# Interface mutants of an antibody Fv modelled against an acyl carrier protein

Target, an acyl carrier protein from Pseudonocardiaceae (possibly one domain of it): MSTIKDRLAELLHDDFGIPRAELAANGTFEELDVDSLVLVELALKIKKEWGVLLAEGELEPTHTLDDAAALVGARAKGVAV

Starting Fv: VH: QVQLQESGPGLVAPSQSLSITCTVSGFSLTSKNVNWVRQPPGKGLEWLGMIWRAGSESYNSALKSRLSISKDNSKSQVFLKMNSLHTDDTARYYCARNFFRYLDYWGQGTTLTVSS VL: DIVLTQSPASLSASVGETVTITCRASGNILRRLAWYQQKQGKSPQLLVYYTDKLADGVPSRFSGSGSGTQYSLKINSLQPDDFGSYYCQHKIMGILTFGGGTKLEIK

Predicted complex (target, then binder):
């Protein structure tokens, strides 16, 4: 069973061309070449996939894929982060 | 302060190989991607490729068969190698740091002349 | 791959004039466009990113605009220091592409 992190990495790889090795290295979104526009697009995919609504600024370039996965996981289970 | 500086051989004969080094300071190669760009005399910019912070490589498809980009994180150095040089490879070669989808810091460039 | 076509290829203008340089993409690039300035004998420098955001230290007389496949760089009130070459740039799926450049010469 894929984790939320694994699914987010798959979305970034498939839709934005980020190499899997780079996603596995747990860098910040800035280090992954992910800008605010890609984060907005990712937030839309998160809403579609998990029904989670992320406000502007909740995902930032200084966050990591682990941070995003934790935020999604907490919100999908009804726990505020 | 962020700096990038290229160094290379200056003059190389056709059919030989090029090796250019980019030395960086003010940031870590483990956290930033670095690109190679060249500019023939009097002409425009041509992207050659990029090495990602975790070691992945992306290349200009037209040149991919002749290019190799690598790095040594501990020495803060990025390497460009190009095989089978032609006179058309005469250019100024730059390394540049990624800023998301853009290049925010550039080196001064180093000139390569490919001539008999 | 996306092809970026700049126009004009070269242009002469006087100090104080306003000029516009265009960049046309072969497909929709969703405003993911940058402009670089290269002064004579110098390295390129980032001027504008994400279509209309000025890089640090860039004067407000520079402005970028556009959407879809059509993008422009406008330089109000040209200064002697503005002459040189200008390049548009796009990146998608790890591949970076430059336009052919526009050489701006001061009359």
């Amino acid at each position: 069973m894929s984790t939320i992190k694994d699914r987010l990495a798959e979305l970034l790889h498939d839709d934005f061309g980020i190499p899997r090795a780079e996603l596995a290295a747990n860098g910040t979104f800035e280090e992954l070449d992910v800008d605010s526009l890609v984060l907005v697009e990712l937030a839309l995919k998160i809403k579609k996939e998990w029904g989670v609504l992320l406000a502007e600024g909740e995902l930032e370039p200084t966050h990591t894929l682990d941070d995003a996965a934790a935020l999604v996981g907490a919100r999908a289970k009804g726990v505020a982060v | 302060q962020v700096q990038l500086q290229e160094s290379g051989p200056g003059l190389v004969a056709p059919s030989q190989s090029l090796s250019i080094t980019c030395t960086v300071s003010g940031f870590s190669l483990t956290s930033k991607n670095v690109n190679w760009v060249r500019q023939p005399p009097g002409k425009g910019l041509e992207w050659l490729g990029m090495i990602w912070r975790a070691g992945s490589e992306s290349y200009n498809s037209a040149l991919k068969s002749r290019l190799s980009i690598s790095k040594d994180n501990s020495k803060s150095q990025v390497f460009l190698k190009m095989n089978s040089l032609h006179t058309d490879d005469t250019a100024r070669y730059y390394c540049a740091r990624n800023f998301f989808r853009y290049l925010d810091y550039w080196g001064q460039g180093t000139t390569l002349t490919v001539s008999s | 791959d996306i092809v970026l076509t700049q126009s004009p290829a070269s242009l002469s203008a006087s100090v104080g004039e306003t000029v516009t340089i265009t960049c046309r993409a072969s497909g929709n690039i969703l405003r993911r466009l940058a402009w670089y300035q290269q002064k004579q004998g110098k390295s390129p420098q980032l001027l504008v990113y994400y279509t209309d955001k000025l890089a640090d230290g860039v004067p407000s007389r520079f402005s970028g605009s556009g959407s879809g496949t059509q993008y422009s760089l406008k330089i109000n009130s040209l200064q002697p220091d503005d002459f040189g070459s200008y390049y548009c740039q796009h990146k998608i799926m790890g591949i970076l592409t430059f336009g052919g450049g526009t050489k701006l010469e001061i009359k």

The site is a strongly acidic surface of short helices and loops. Target residues Glu22, Glu30 and Glu31 lie in helices and Asp33 and Asp35 in a loop, with nonpolar Phe16, Ile18, Pro19 and Leu37 nearby. In the starting design, CDR-H2 covers Pro19 and Glu22, CDR-H1 meets Glu30 and Glu31, CDR-H3 reaches Asp33 and Asp35, and the light chain flanks them.

Binder residues are labelled VH or VL, unlabelled residues belong to the target, and numbering is sequential along each chain. Each mutant is made from and compared with the template, the best design up to that point. All structures and effects come from computation, and none has been measured experimentally.

## CDR-H1, CDR-H2 and their neighbours

With VH p.Asn33Trp in CDR-H1 and VH p.Gly55Asp in CDR-H2, predicted binding is essentially unchanged. VH Asn33 only grazes Glu31 and Asp33, whereas the tryptophan packs against both. VH Asp55 keeps the hydrogen bond to Glu22, which comes from the main chain and needs no particular side chain. The added packing brings no net benefit, although a gain from it could be masked by the new negative charge near Glu22.

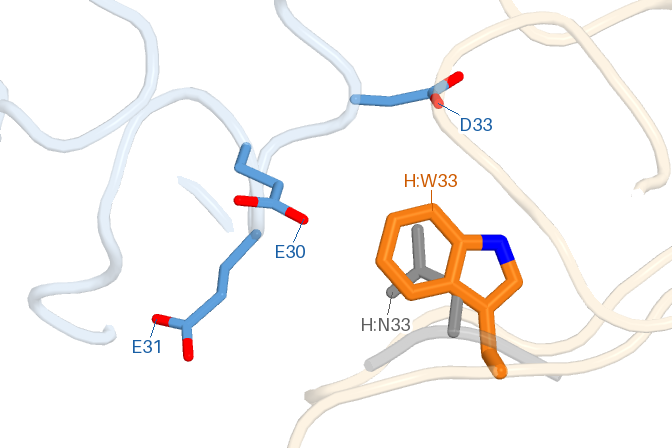
VH p.Asn33Trp beside Glu30, Glu31 and Asp33, with the old side chain in gray, the new one in orange and target residues in blue. Throughout, dashed lines are the polar contacts of just the one model drawn; the discussion ignores those that don't recur across predictions.

The mutant combining VH p.Ala54His in CDR-H2 with VH p.Asn98Gln in CDR-H3 is strongly disfavored by the calculation. Locally, little seems amiss: the histidine keeps the alanine's contacts with Glu22 while adding a hydrogen bond to it and packing on Ala25, and the glutamine still hydrogen-bonds to Asp33. Elsewhere, VL Met93 gains contact with Asp15, but VH Lys32 loses its salt bridge to Glu30 and VH Phe100 leaves Pro61. The larger side chains may shift the Fv on the site, though neither swap can be singled out.

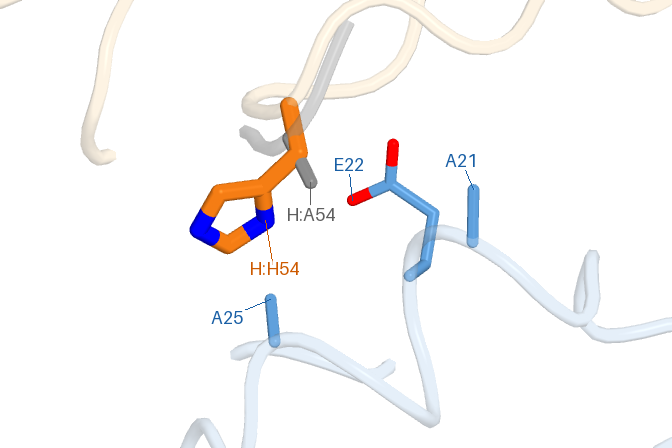
VH p.Ala54His with Ala21, Glu22 and Ala25 of the target.

When VH p.Trp52Ile in CDR-H2 is paired with VL p.Arg32Tyr in CDR-L1, the modelled interface deteriorates severely. In the template, the tryptophan lies across Ile18, Pro19, Glu22 and Asp33, and the arginine forms a salt bridge with Glu41. The mutant cannot be placed reliably on the target, so its contacts are unknown. Loss of the broad ring, of the positive charge, or of both could be responsible.

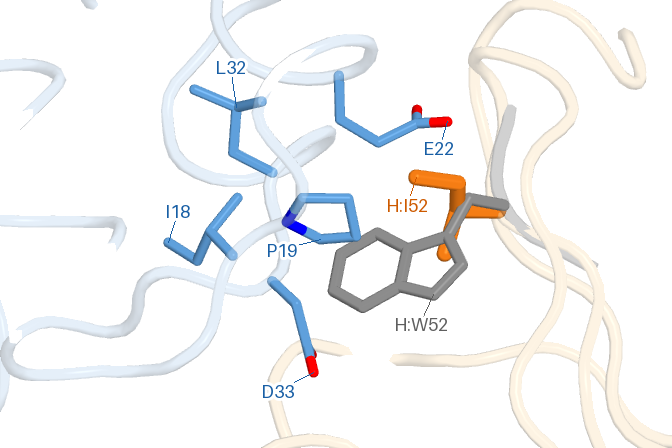
VH p.Trp52Ile, laid onto the template's pose, near Ile18, Pro19, Glu22, Leu32 and Asp33.

The single CDR-H1 swap VH p.Lys32Tyr leaves predicted binding about the same. The lysine's salt bridge to Glu30 disappears, and the tyrosine finds no lasting contact in its place. This ion pair therefore appears dispensable, as exposed salt bridges often are when water competes for both charges.

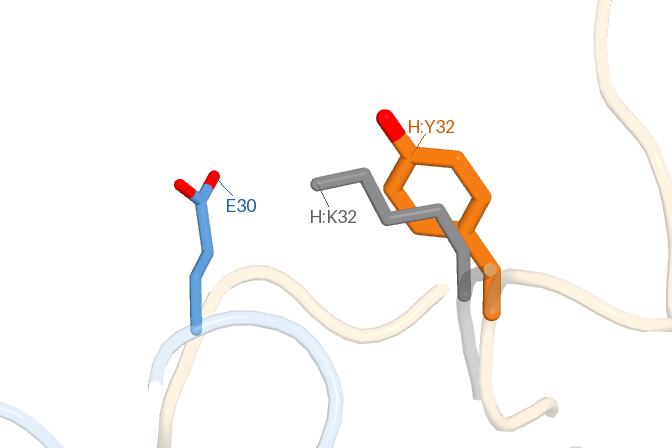
VH p.Lys32Tyr and target Glu30.

Introducing VH p.Ser56Asn in CDR-H2 together with VH p.Arg101Asp in CDR-H3 gives what is expected to be a much weaker binder. The asparagine retains the packing on Pro19 and Glu22 and the main-chain hydrogen bond to Glu22, but lacks the serine's side-chain bond. VH Arg101 makes a main-chain hydrogen bond to Asp33 and a salt bridge with Asp35; the aspartate makes neither and puts a negative charge beside Asp35. VH Phe100 also loses touch with Pro61. Charge repulsion is the likeliest cause, but the swaps are not tested separately.

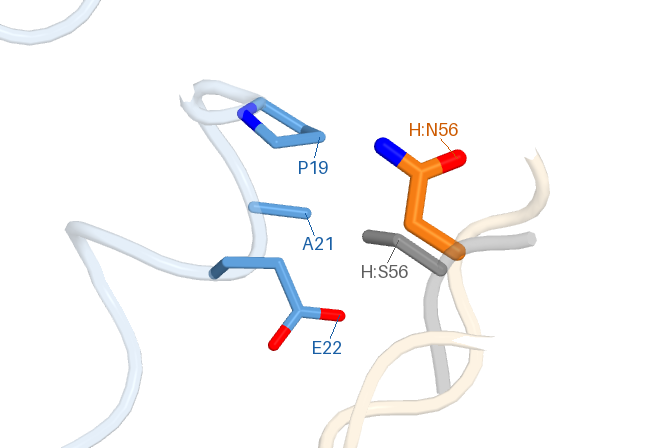
VH p.Ser56Asn next to Pro19, Ala21 and Glu22.

For VH p.Trp52Arg with VL p.Arg32Val, predicted binding is sharply reduced. Again no dependable pose emerges to replace the tryptophan's packing and the salt bridge to Glu41. An arginine might seem suited to the nearby Glu22 and Asp33, but it does not rescue this pair of swaps, perhaps because a flexible, charged side chain covers Ile18 and Pro19 poorly.

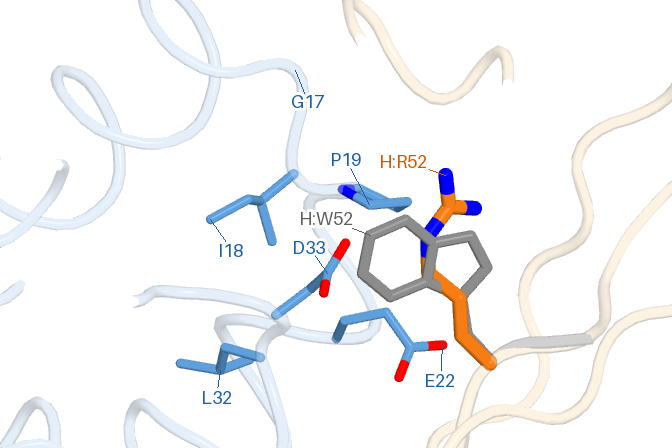
VH p.Trp52Arg, superimposed on the template's pose, among Gly17, Ile18, Pro19, Glu22, Leu32 and Asp33.

VH p.Ser31Leu, in CDR-H1, is neutral in the calculation. The serine packs against Glu31, while the larger leucine only brushes it. The position seems to lie at the rim of the interface, where extra hydrophobic bulk has little to settle against.

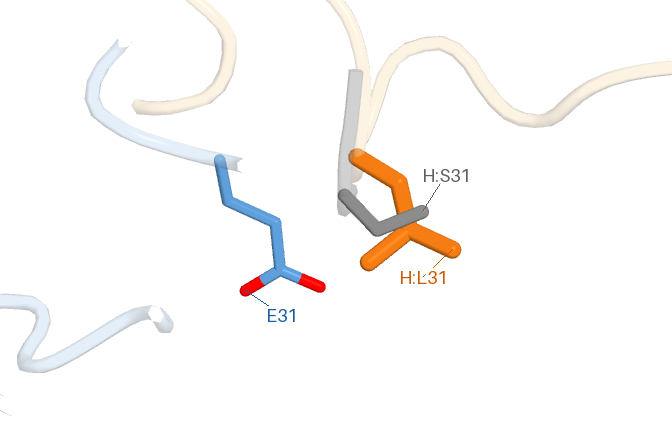
VH p.Ser31Leu beside target Glu31.

With VH p.Arg53Phe in CDR-H2, the modelled interface improves. The arginine packs and forms a salt bridge with Glu31 and hydrogen-bonds to the backbone of Ala25. The phenylalanine gives up those polar bonds and spreads over Glu22, Ala25, Gly27, Glu31 and Leu32. Alongside, VH Asn33 gains a hydrogen bond to the Glu31 backbone. VL Leu30 takes over contact with Leu37 from VL Tyr50, and VL Arg32 parts from Glu41. Despite its acidic border, this patch appears to prefer a ring that covers its nonpolar atoms, including the aliphatic stems of the glutamates. The mutant becomes the template.

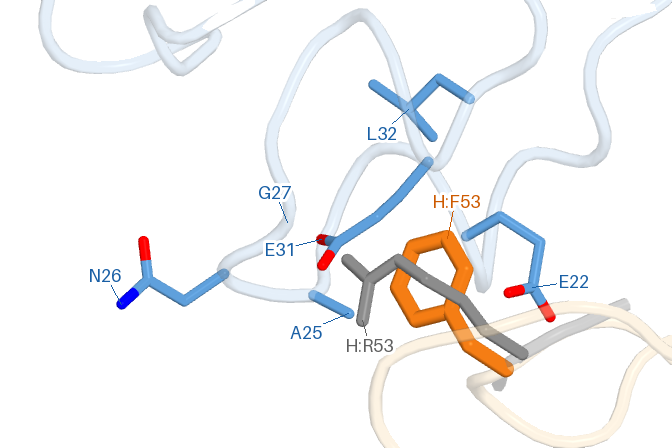
VH p.Arg53Phe with Glu22, Ala25, Asn26, Gly27, Glu31 and Leu32.

## CDR-H3 and CDR-L3

The CDR-H3 pair VH p.Phe100Leu and VH p.Tyr102Arg is favored by the calculation. The leucine keeps the phenylalanine's packing on Glu30 and Asp35, drops Pro61, and adds a main-chain hydrogen bond to Asp33. VH Arg101 now also bonds to Asp33 through its main chain. VL Arg32 switches from Asp35 to Glu41, and contact with Leu37 passes back from VL Leu30 to VL Tyr50. Neither tyrosine nor arginine at VH 102 touches the target consistently. The smaller leucine may let the loop seat more closely, and the added positive charge may help at a distance, but their shares are unresolved. Both swaps are carried forward.

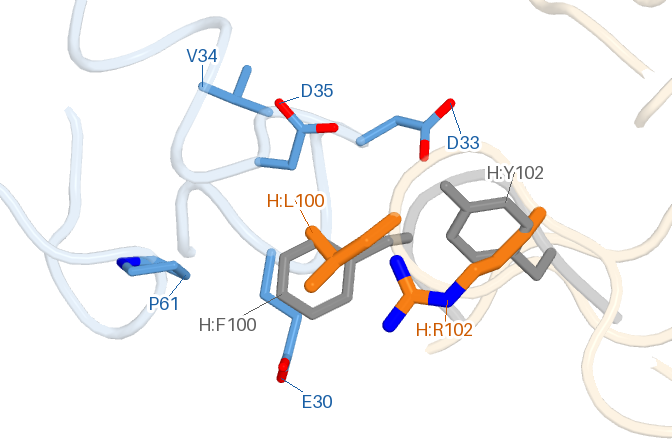
VH p.Phe100Leu and VH p.Tyr102Arg near Glu30, Asp33, Val34, Asp35 and Pro61.

Combining VH p.Asn98Pro in CDR-H3 with VL p.Gly94Glu in CDR-L3 reduces predicted binding. Proline cannot donate the asparagine's hydrogen bond to Asp33 and is left barely in reach of that residue. The glutamate packs on Gly17, where the glycine only skims Phe16, but it brings negative charge toward an acidic protein. VH Lys32 gains a salt bridge to Glu30 and VH Arg101 packs on Asp33, yet VH Trp52 loses Asp33 and VH Arg101 loses its salt bridge to Asp35. A disturbed hold on the aspartate loop is a plausible explanation, and either swap may contribute.

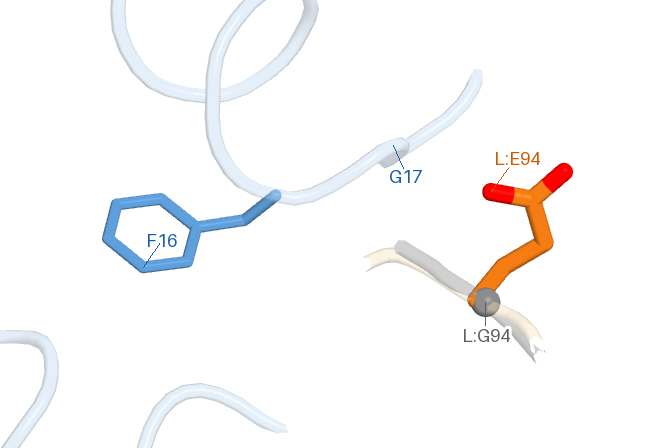
VL p.Gly94Glu beside Phe16 and Gly17.

## CDR-H2 and the adjoining CDR-H1

The VH p.Phe53His mutant is expected to be a weaker binder. Histidine hydrogen-bonds to Glu22 and still packs on Glu31, but abandons the phenylalanine's contacts with Ala25, Gly27 and Leu32. A smaller, polar ring apparently cannot make up for that coverage with a hydrogen bond.

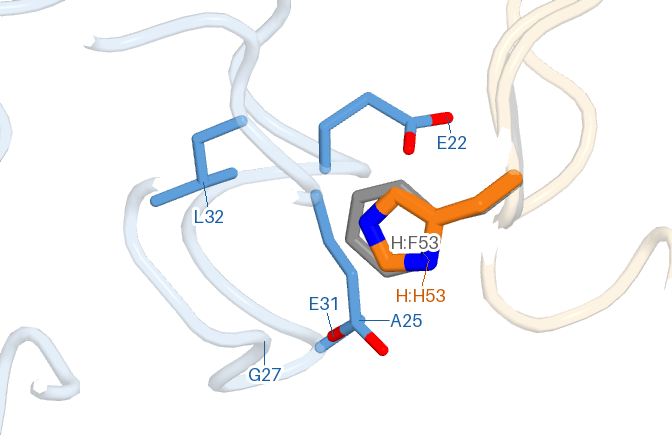
VH p.Phe53His with Glu22, Ala25, Gly27, Glu31 and Leu32.

With VH p.Thr30Ile in CDR-H1 and VH p.Trp52Phe in CDR-H2, the modelled interface deteriorates greatly. The threonine's marginal contact with Glu31 is absent with isoleucine. Phenylalanine retains Pro19 and Glu22 but falls short of Ile18, Leu32 and Asp33, which the tryptophan reaches, and VH Asn33 loses its bond to the Glu31 backbone. Every mutant lacking VH Trp52 fares far worse, which suggests that the full indole ring matters, although each also carries a second swap.

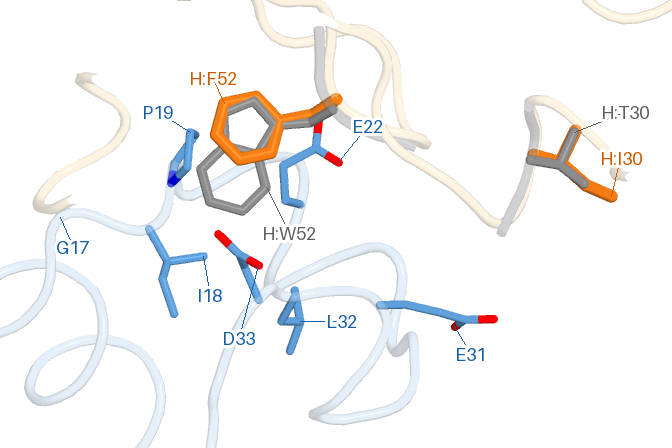
VH p.Trp52Phe and VH p.Thr30Ile with Ile18, Pro19, Glu22, Glu31, Leu32 and Asp33.

## The light chain and the heavy-chain loops

After VL p.Tyr50Ala in CDR-L2, predicted binding is effectively unchanged. The tyrosine packs on Asp35 and Leu37; alanine keeps only the Leu37 contact, while VH Arg101 gains packing on Asp33. The ring seems to contribute little, and the template is retained.

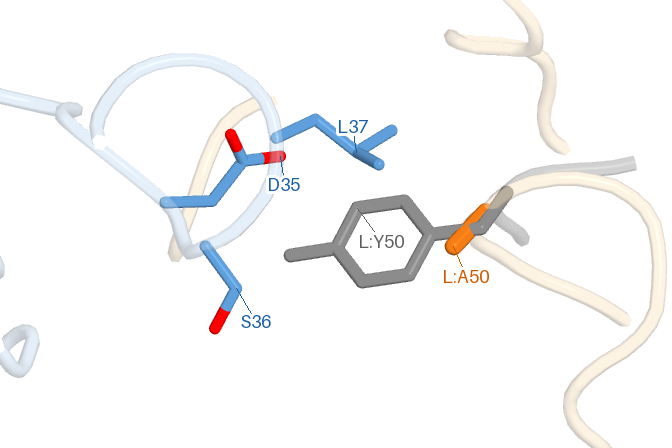
VL p.Tyr50Ala near Asp35, Ser36 and Leu37.

For VH p.Phe99Lys in CDR-H3 together with VL p.Leu96Ala in CDR-L3, predicted binding is improved. The lysine packs on Glu30 as the phenylalanine does, without forming a salt bridge, and VL 96 has no persistent target contact before or after. The contact changes lie elsewhere. VH Lys32 gains packing and a salt bridge with Glu31, and VH Phe53 gains a main-chain hydrogen bond to Glu22. Meanwhile VH Trp52 releases Asp33, VL Arg32 releases Glu41 and VL Tyr50 releases Leu37. Added positive charge or a small resettling of the loops could account for the gain, which cannot be assigned to either swap. The pair enters the template.

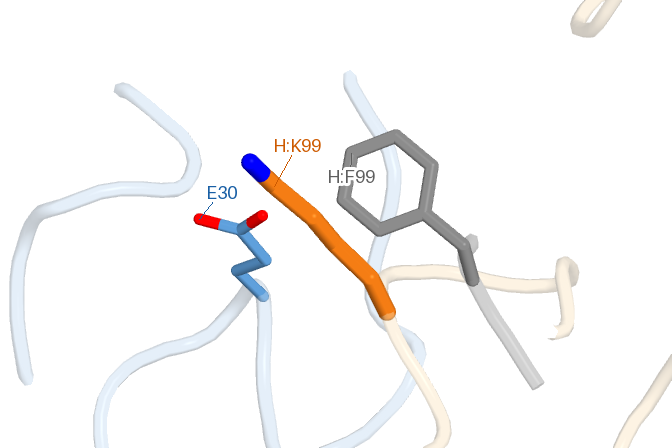
VH p.Phe99Lys beside target Glu30.

The reversion VH p.Phe53Arg is disfavored by the calculation. Arginine packs on Glu31 and hydrogen-bonds to the backbone of Asn26, but does not recover its original salt bridge, and the phenylalanine's contacts with Glu22, Ala25, Gly27 and Leu32 are lost. Around Asp33, VH Trp52 regains packing and VH Arg101 trades its main-chain bond for a salt bridge, while VH Asn98 loses its hydrogen bond. VH Lys32 no longer packs on Glu31. The preference for phenylalanine thus holds in a second background.

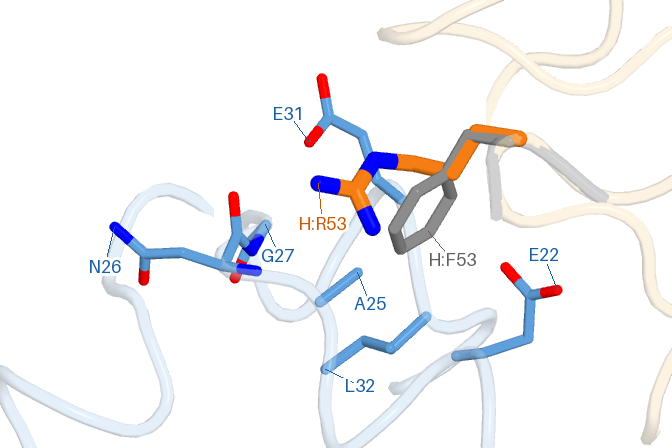
VH p.Phe53Arg with Glu22, Ala25, Asn26, Gly27, Glu31 and Leu32.

## The complete interface

The best design carries VH p.Arg53Phe, VH p.Phe99Lys, VH p.Phe100Leu, VH p.Tyr102Arg and VL p.Leu96Ala. It is expected to be a much stronger binder than the starting Fv, and its interface is modelled with confidence.

Final Fv: VH: QVQLQESGPGLVAPSQSLSITCTVSGFSLTSKNVNWVRQPPGKGLEWLGMIWFAGSESYNSALKSRLSISKDNSKSQVFLKMNSLHTDDTARYYCARNKLRRLDYWGQGTTLTVSS VL: DIVLTQSPASLSASVGETVTITCRASGNILRRLAWYQQKQGKSPQLLVYYTDKLADGVPSRFSGSGSGTQYSLKINSLQPDDFGSYYCQHKIMGIATFGGGTKLEIK

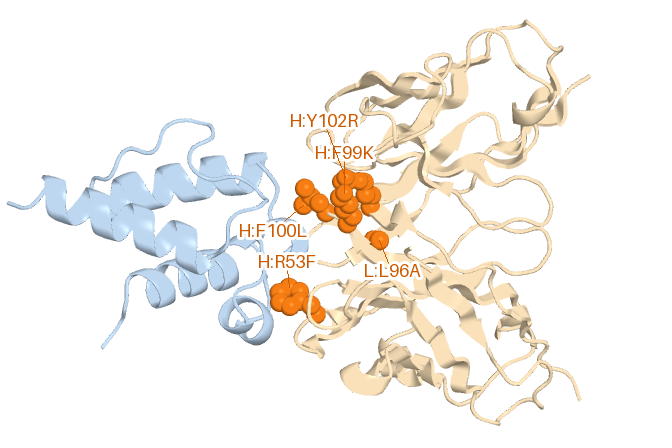
The final complex, with the target in pale blue, the Fv in pale orange and side chains that differ from the start as orange spheres.

## What the target asks of a binder

The predictions favor an aromatic pair in CDR-H2. Tryptophan at VH 52 covers Pro19, Glu22 and Leu32, and phenylalanine at VH 53 covers the patch around Ala25, Gly27 and Leu32. The latter is the best-supported preference, since single swaps show it outperforming both arginine and histidine. The adjoining VH Ala54, Gly55 and Ser56 hold Glu22 through main-chain hydrogen bonds, aided by the serine hydroxyl.

At Asp33 and Asp35, the predictions favor hydrogen-bond donors and positive charge, supplied by VH Asn98, VH Arg101 and VL Arg32. Lysine at VH 99, leucine at VH 100, arginine at VH 102 and alanine at VL 96 also belong to the favored design, though each is supported only as part of a pair. VH 31, VH 32 and VL 50 tolerate the swaps tried there.

The calculations argue against replacing VH Trp52, placing a polar residue at VH 53, or bringing an acid next to Asp35. Paired swaps also counsel caution over enlarging VH 54 and VH 98, or combining proline at VH 98 with glutamate at VL 94. Overall, this acidic target is predicted to reward positive charge near its aspartate loop and broad nonpolar coverage of the surface between its glutamates.